Redesigning an antibody Fv against a bacterial DNA-binding protein

The target is a DNA-binding protein from Bacteria, and the sequence shown may be one domain of it: MDAKLKIEPRLFSVKELARYMSLSVSSVYAMVEKKQIPFKRFGKKTIRFDRKEIDAWIDGHYNKSYGVG
The starting antibody, heavy chain (HC) and light chain (LC), each numbered sequentially as shown: VH: QVQLVQSGAEVKETGESLNISCKVSGNISESISLSWVRQMPGNGLEWMGRINIGASFSNYRPSFQGHVTISADKSTSTAYLQWRSLKASDTAMYYCARHRFIYSPRPSLRVALDIWGQGTMVTVSS VL: EIVMTQSPLTLPVTPGAPASISCRSSQSLLDDHGYNELDWYLQKPGQSPQLLIYLGSNRASGVPDRFSGSGSGTDFTLKISRVEAEDVGVYYCMQTDDDFDFGQGTRLEIK
Every structure here, and every verdict on whether a mutation strengthens, weakens or preserves binding, is computed, not measured.

Q: Four mutations are made together in the starting design, which is the first baseline: HC Arg106Asp, HC Pro107Leu and HC Leu109Val in the CDR-H3 loop, and LC Asp97Ser in CDR-L3. How does the mutant compare?

A: It is predicted to bind more weakly, so the baseline stands. In the baseline, LC Asp97 forms a salt bridge with target Lys15, and its backbone hydrogen-bonds to target Arg19; Ser97 only grazes both. HC Val109 keeps its backbone bonds to target Glu16 and Arg19 but no longer packs against Arg19. HC Leu107 gains contact with target Ile7 and Pro9, while position 106 has no lasting contact before or after. A likely factor is that neutral serine cannot pair with a lysine's charge, though the four mutations are not separated.

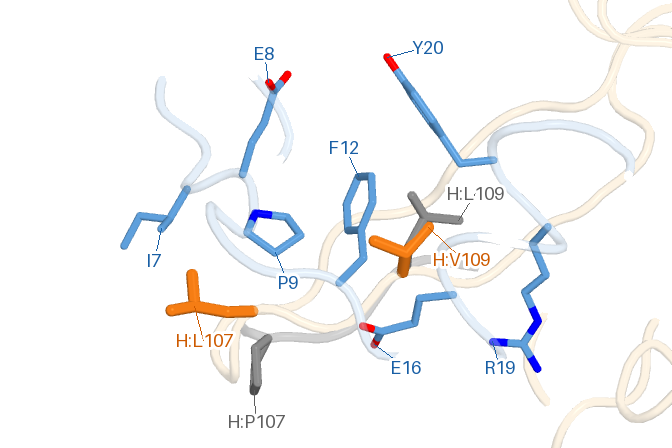
HC Leu109Val and HC Pro107Leu near target Pro9, Phe12, Glu16 and Arg19, with old side chains gray, new ones orange and the target's residues blue. Dashes in these pictures mark polar contacts in a single prediction; the text counts only contacts that most of the models share.

Q: From the same baseline, HC Ile51Arg and HC Asn52Tyr change CDR-H2, while HC Tyr103Trp and HC Ser104Glu change CDR-H3. What is the effect?

A: The predicted effect is strongly negative, and the baseline is kept. The mutant has no reliable modelled pose, so its new contacts cannot be read. What is at stake is clearer: the side chain of HC Asn52 hydrogen-bonds to the backbone of target Tyr20, and HC Tyr103 lies against target Glu8, Pro9 and Phe12 and hydrogen-bonds to target Arg51. Larger side chains at 51 and 52 may not fit, but the blame cannot be divided.

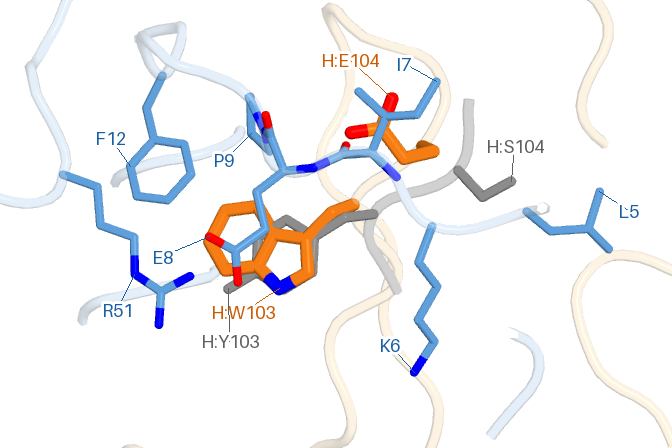
HC Tyr103Trp and HC Ser104Glu laid onto the earlier design's pose, near target Glu8, Pro9, Phe12 and Arg51.

Q: Now HC Ser58Trp in CDR-H2 is paired with LC Thr96Ile in CDR-L3, again on the starting design. Is the pair tolerated?

A: No; it is predicted to be severely damaging, and the baseline does not change. Both original residues touch the target only lightly, HC Ser58 at target Ser22 and LC Thr96 at target Arg19. The mutant's pose is too uncertain to show what replaces them. Tryptophan is far bulkier than serine, so crowding at position 58 is a plausible cause, but the isoleucine could contribute too.

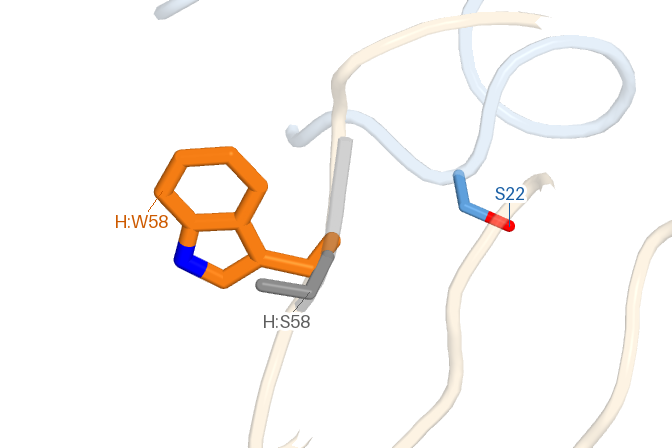
HC Ser58Trp laid onto the earlier design's pose, beside target Ser22.

Q: The next mutant carries HC Ser31Asn in CDR-H1, HC Gly54Arg in CDR-H2, and HC Tyr103Arg and HC Pro107Gly in CDR-H3. Where does it land?

A: It scores above the baseline, and all four mutations are carried forward. HC Asn31 packs against target Tyr20 and hydrogen-bonds to its backbone. HC Arg54 forms salt bridges with target Asp55 and Asp59 and rests on Ile58, where glycine had almost nothing to offer. There are losses as well: HC Arg103 has no steady contact in place of the tyrosine's several, and HC Glu30 gives up its salt bridge with target Arg51. The new charge pairing at 54 probably outweighs them.

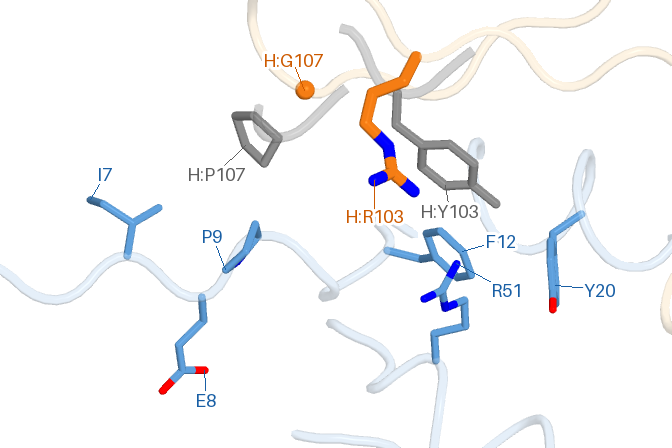
HC Tyr103Arg and HC Pro107Gly near target Glu8, Pro9, Phe12 and Arg51.

Q: On this new baseline, HC Ile51Val, HC Asn52Ile and HC Phe57Asp alter CDR-H2, and LC Asp97Gln alters CDR-L3. What follows?

A: The modelled interaction gets much weaker, and the baseline stays. No dependable pose is found. In the baseline, HC Asn52 bonds to the backbone of target Tyr20, HC Phe57 packs against target Met21, Leu23, Met31 and Trp57, and LC Asp97 pairs with target Lys15. An aspartate placed among those largely nonpolar residues is likely to be unfavorable, yet any of the other mutations might matter as much.

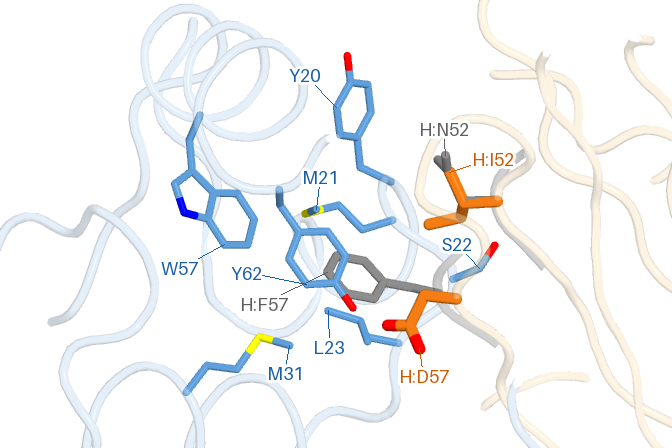
HC Phe57Asp and HC Asn52Ile laid onto the earlier design's pose, near target Tyr20, Met21, Leu23, Met31 and Trp57.

Q: Two mutations come next: HC Arg54Ile in CDR-H2 and HC Val111Ile in CDR-H3. Does the mutant hold its ground?

A: It is predicted to bind more weakly than the baseline, which is retained. HC Ile54 still rests on target Ile58 but loses the salt bridges with target Asp55 and Asp59. HC Ile111 packs against target Arg19 just as valine did. The lost charge pairing is the likeliest reason, since isoleucine carries no charge to answer the two aspartates.

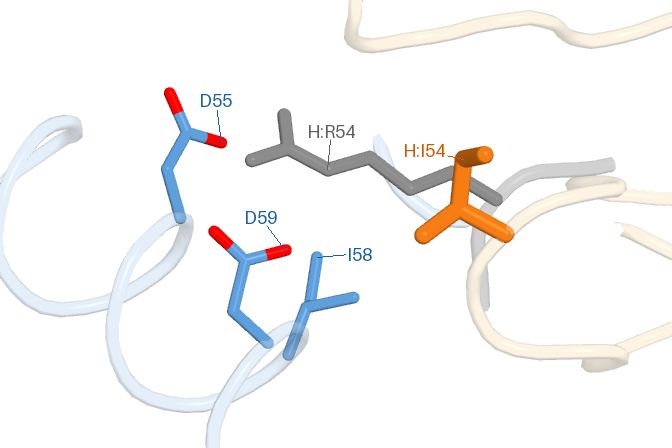
HC Arg54Ile near target Asp55, Ile58 and Asp59.

Q: What if HC Ser33Trp in CDR-H1, HC Arg50Thr in CDR-H2, and HC Phe101Trp and HC Arg110Asp in CDR-H3 are combined?

A: The combination is predicted to be highly damaging, and the baseline remains. Its pose cannot be trusted. Before the change, HC Ser33 hydrogen-bonds to target Ser22, HC Arg50 packs on Ser22 and bonds to the backbone of Leu23, and HC Phe101 lies against Tyr20. HC Arg110 sits close to the like charge of target Arg19, so removing its charge might have been expected to help; any such benefit is not visible here. Bulky tryptophan in place of small Ser33 is one possible cause.

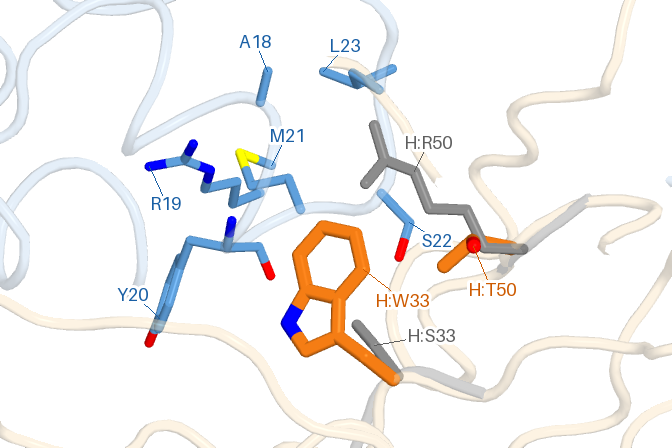
HC Ser33Trp and HC Arg50Thr laid onto the earlier design's pose, near target Tyr20, Ser22 and Leu23.

Q: HC Ile51Lys, HC Asn52Gly and HC Phe57Leu in CDR-H2 are joined by HC Leu109Asp in CDR-H3. How does this mutant fare?

A: It scores far below the baseline, which is unchanged. Again the model gives no firm pose. HC Leu109 had packed against target Phe12, Glu16 and Tyr20, so an aspartate there would probably meet the like charge of Glu16. Glycine at 52 also removes the side chain that bonds to the backbone of target Tyr20. Neither change is isolated.

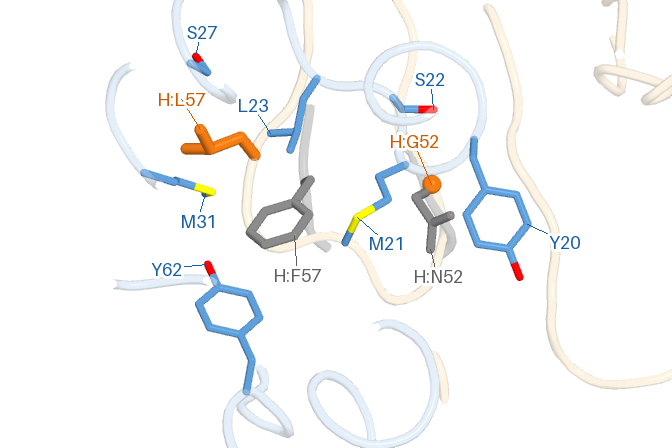
HC Phe57Leu and HC Asn52Gly laid onto the earlier design's pose, near target Tyr20, Met21, Leu23 and Met31.

Q: HC Arg50Leu in CDR-H2 and HC Arg103Gly in CDR-H3 are tried as a pair. What happens?

A: The mutant is predicted to bind much more weakly, and the baseline stays in place. HC Leu50 still packs on target Ser22 but loses the hydrogen bond to the backbone of Leu23, as a nonpolar side chain must. The binder also shifts on the target, and HC Asn59 lets go of Leu23. HC Gly103 makes only faint contacts where arginine had no steady ones, so the lost bond at 50 looks the more likely cause.

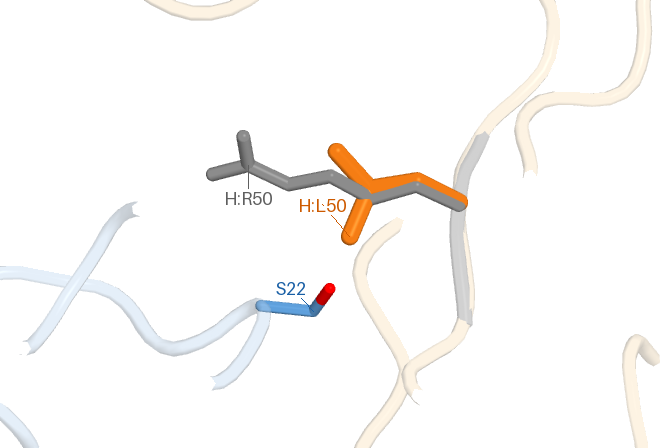
HC Arg50Leu, with the old binder laid onto the new pose, beside target Ser22.

Q: HC Arg103Tyr returns CDR-H3 to its original residue at that position, and LC His33Lys changes CDR-L1. Is the result an improvement?

A: Yes, the predicted effect is positive, and both mutations join the baseline. HC Tyr103 packs against target Glu8 and Pro9, which the arginine did not do, and HC Leu109 regains contact with target Arg19. LC position 33 has no steady contact with either residue. The aromatic ring's added contact is the probable source of the gain, though the lysine's share is unknown.

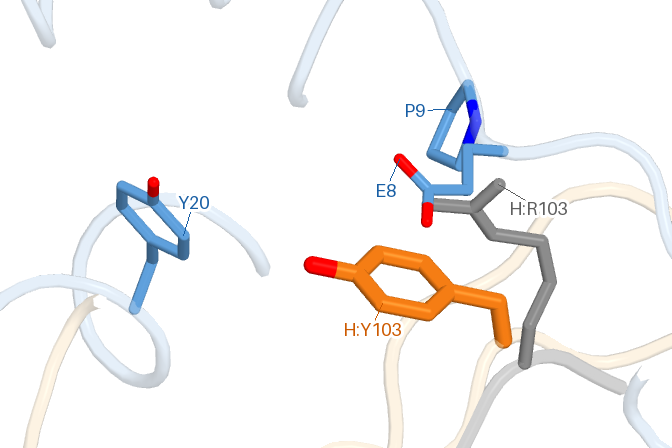
HC Arg103Tyr, with the old binder laid onto the new pose, near target Glu8 and Pro9.

Q: HC Ser33Asn in CDR-H1 and HC Arg100Leu in CDR-H3 follow. Which way does binding move?

A: The modelled interaction gets stronger, and both mutations are kept. HC Ser33 bonded only to target Ser22; HC Asn33 keeps that link and adds hydrogen bonds to the backbones of Tyr20 and Ser22. HC Leu100, like the arginine before it, has no steady contact, while neighboring HC Phe101 now packs on target Arg19. Asparagine's larger polar side chain plausibly accounts for much of the gain.

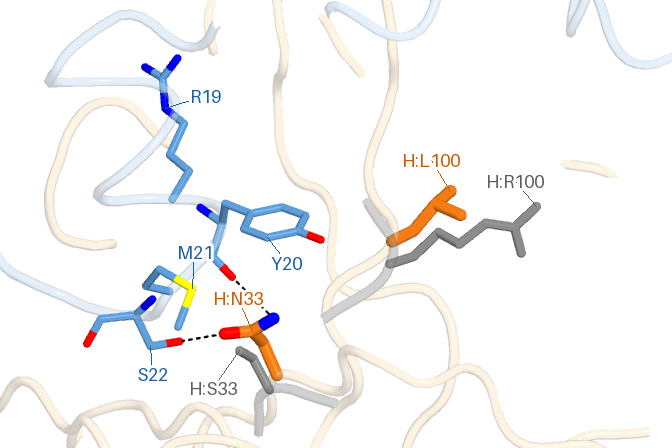
HC Ser33Asn and HC Arg100Leu near target Arg19, Tyr20 and Ser22.

Q: HC Phe57Ala strips the ring from CDR-H2, and HC Ser104Thr makes a small change in CDR-H3. What does that cost?

A: Almost nothing: the mutant is predicted to be tolerated, level with the baseline, which is not replaced. HC Ala57 keeps target Leu23 but loses Met21, Met31 and Trp57, and HC Leu109 loses Arg19. A new hydrogen bond from LC Asp98 to the backbone of target Val25 may offset some of this, but the contacts do not fully explain so small an effect.

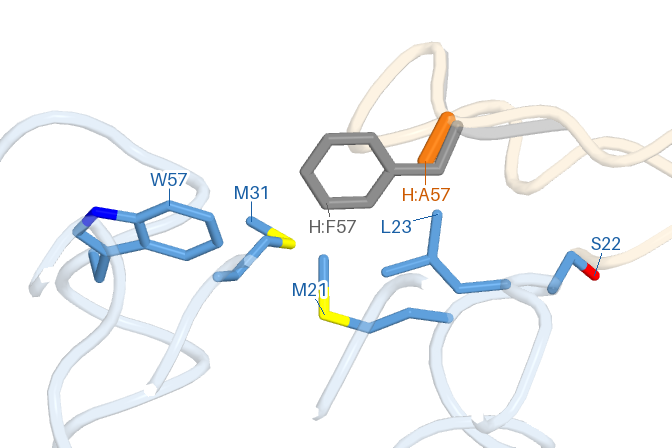
HC Phe57Ala near target Met21, Leu23, Met31 and Trp57.

Q: HC Ser58Thr in CDR-H2 is combined with HC His99Ile, HC Phe101Asn and HC Arg110Tyr, around and within CDR-H3. Is this mutant better or worse?

A: It is predicted to be advantageous, and all four mutations are adopted. On contacts alone this is not obvious: HC Asn101 merely brushes target Tyr20 where phenylalanine packed on Arg19 and Tyr20, and HC Leu109 loses Phe12. On the other side, HC Tyr110 removes a positive charge from beside target Arg19, and LC Glu37 gains a salt bridge with target Lys15. Relief of charge repulsion at 110 may contribute; the four are not separated.

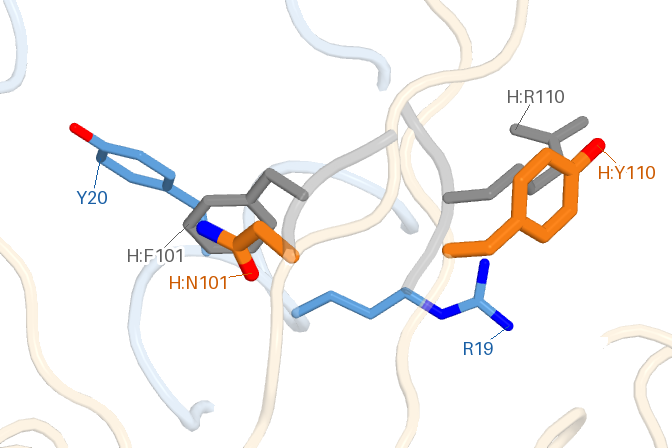
HC Phe101Asn and HC Arg110Tyr near target Arg19 and Tyr20.

Q: HC Phe57Ala is tested again on the updated baseline, this time with HC Glu30Lys in CDR-H1. Does the outcome differ?

A: No clear difference from the baseline is predicted, so the baseline is kept. HC Ala57 once more holds only target Leu23, giving up Met21, Met31, Trp57 and Tyr62. HC position 30 has no steady contact as glutamate or as lysine. Why losing so much contact at 57 costs so little is not explained by the model.

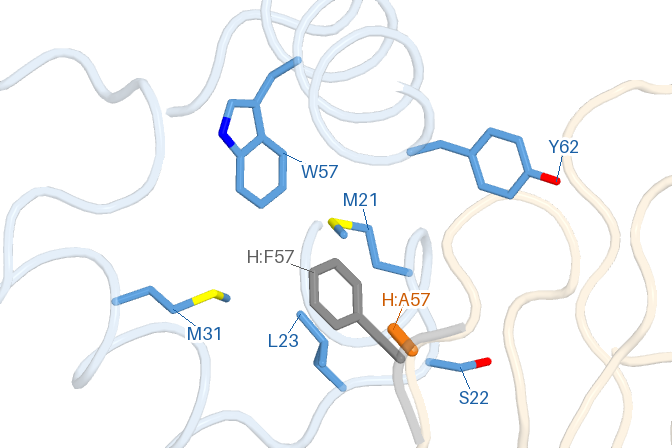
HC Phe57Ala near target Met21, Leu23, Met31, Trp57 and Tyr62.

Q: Four trims are made at once: HC Arg54Ser and HC Thr58Ala in CDR-H2, HC Tyr110Phe in CDR-H3 and LC Glu37Asp in CDR-L1. What is the verdict?

A: The mutant scores below the baseline, which survives. HC Ser54 only skims target Ile58, whereas HC Arg54 had salt bridges with Asp55 and Asp59. LC Asp37 preserves the salt bridges with target Lys15 and Arg19, and positions 58 and 110 make light contacts throughout. HC Lys74 picks up a salt bridge with Asp59, evidently not enough to compensate. Loss of arginine's charge at 54 is again the likeliest reason.

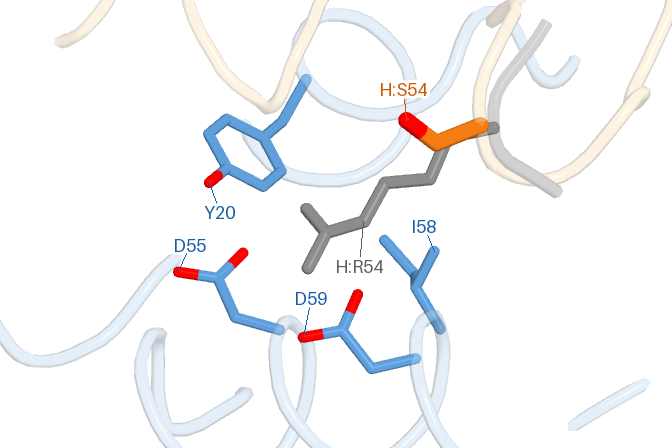
HC Arg54Ser near target Asp55, Ile58 and Asp59.

Q: HC Thr58Pro and HC Asn59Gly in CDR-H2 are joined by HC Asn101Asp and HC Leu109Gly in CDR-H3. Can the interface absorb them?

A: It is predicted that it cannot: the modelled interaction becomes far weaker, and the baseline is left as it was. No credible pose emerges. HC Asn59 had packed on target Leu23 and Ser24, and HC Leu109 on Glu16, Arg19 and Tyr20. Glycine has no side chain to replace either set of contacts, which probably contributes, though proline at 58 could be just as disruptive.

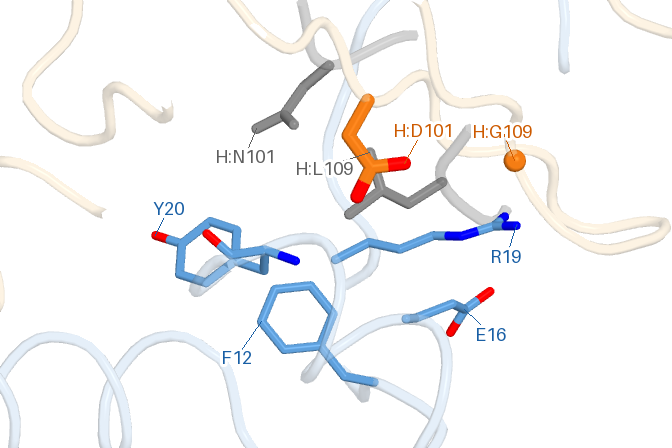
HC Leu109Gly and HC Asn101Asp near target Glu16, Arg19 and Tyr20.

The overall best is therefore the baseline that enters this last comparison, carrying HC Asn31, Asn33, Arg54, Thr58, Ile99, Leu100, Asn101, Gly107 and Tyr110 with LC Lys33, and HC Tyr103 as at the start. It is predicted to bind far more tightly than the starting design: VH: QVQLVQSGAEVKETGESLNISCKVSGNISENINLSWVRQMPGNGLEWMGRINIRASFTNYRPSFQGHVTISADKSTSTAYLQWRSLKASDTAMYYCARILNIYSPRGSLYVALDIWGQGTMVTVSS VL: EIVMTQSPLTLPVTPGAPASISCRSSQSLLDDKGYNELDWYLQKPGQSPQLLIYLGSNRASGVPDRFSGSGSGTDFTLKISRVEAEDVGVYYCMQTDDDFDFGQGTRLEIK

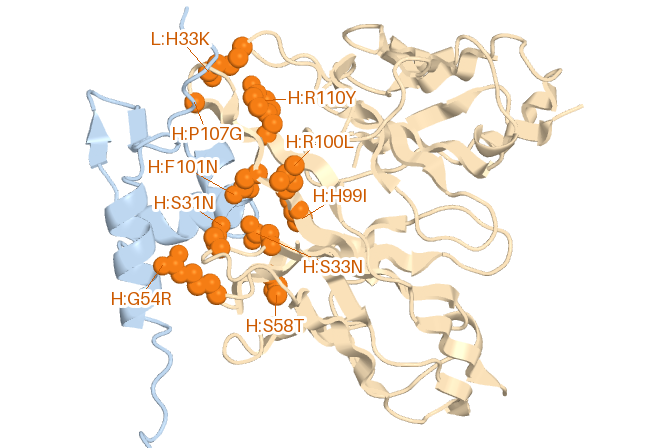
The whole final complex, with the target pale blue, the binder pale orange and the side chains that differ from the start shown as orange spheres.

What does this target want from a binder? The predictions favor a positive, long side chain at HC 54, facing target Asp55 and Asp59; both mutants that lose Arg54 are weaker, though each carries other mutations. They favor small polar side chains at HC 31, 33 and 52, where asparagine bonds to the backbone of target Tyr20. HC Arg50 is best kept for its bond to the backbone of Leu23, and HC Ile51 is best left alone, since every combination that alters either is far weaker.

In CDR-H3, leucine suits HC 109: valine, aspartate and glycine all appear in weaker mutants. Tyrosine suits HC 103 beside Glu8 and Pro9, although arginine there was once part of a gain. On the light chain, acids suit target Lys15 and Arg19: keep Asp97, and keep Glu37 or perhaps aspartate in its place. HC Phe57 touches much of the target, yet alanine is tolerated there, so it is a position with some freedom.

What to avoid, with the caution that these mutations came in groups, is tryptophan at HC 33 or 58, proline at HC 58, an acid at HC 109 near Glu16, and the loss of negative charge at LC 97.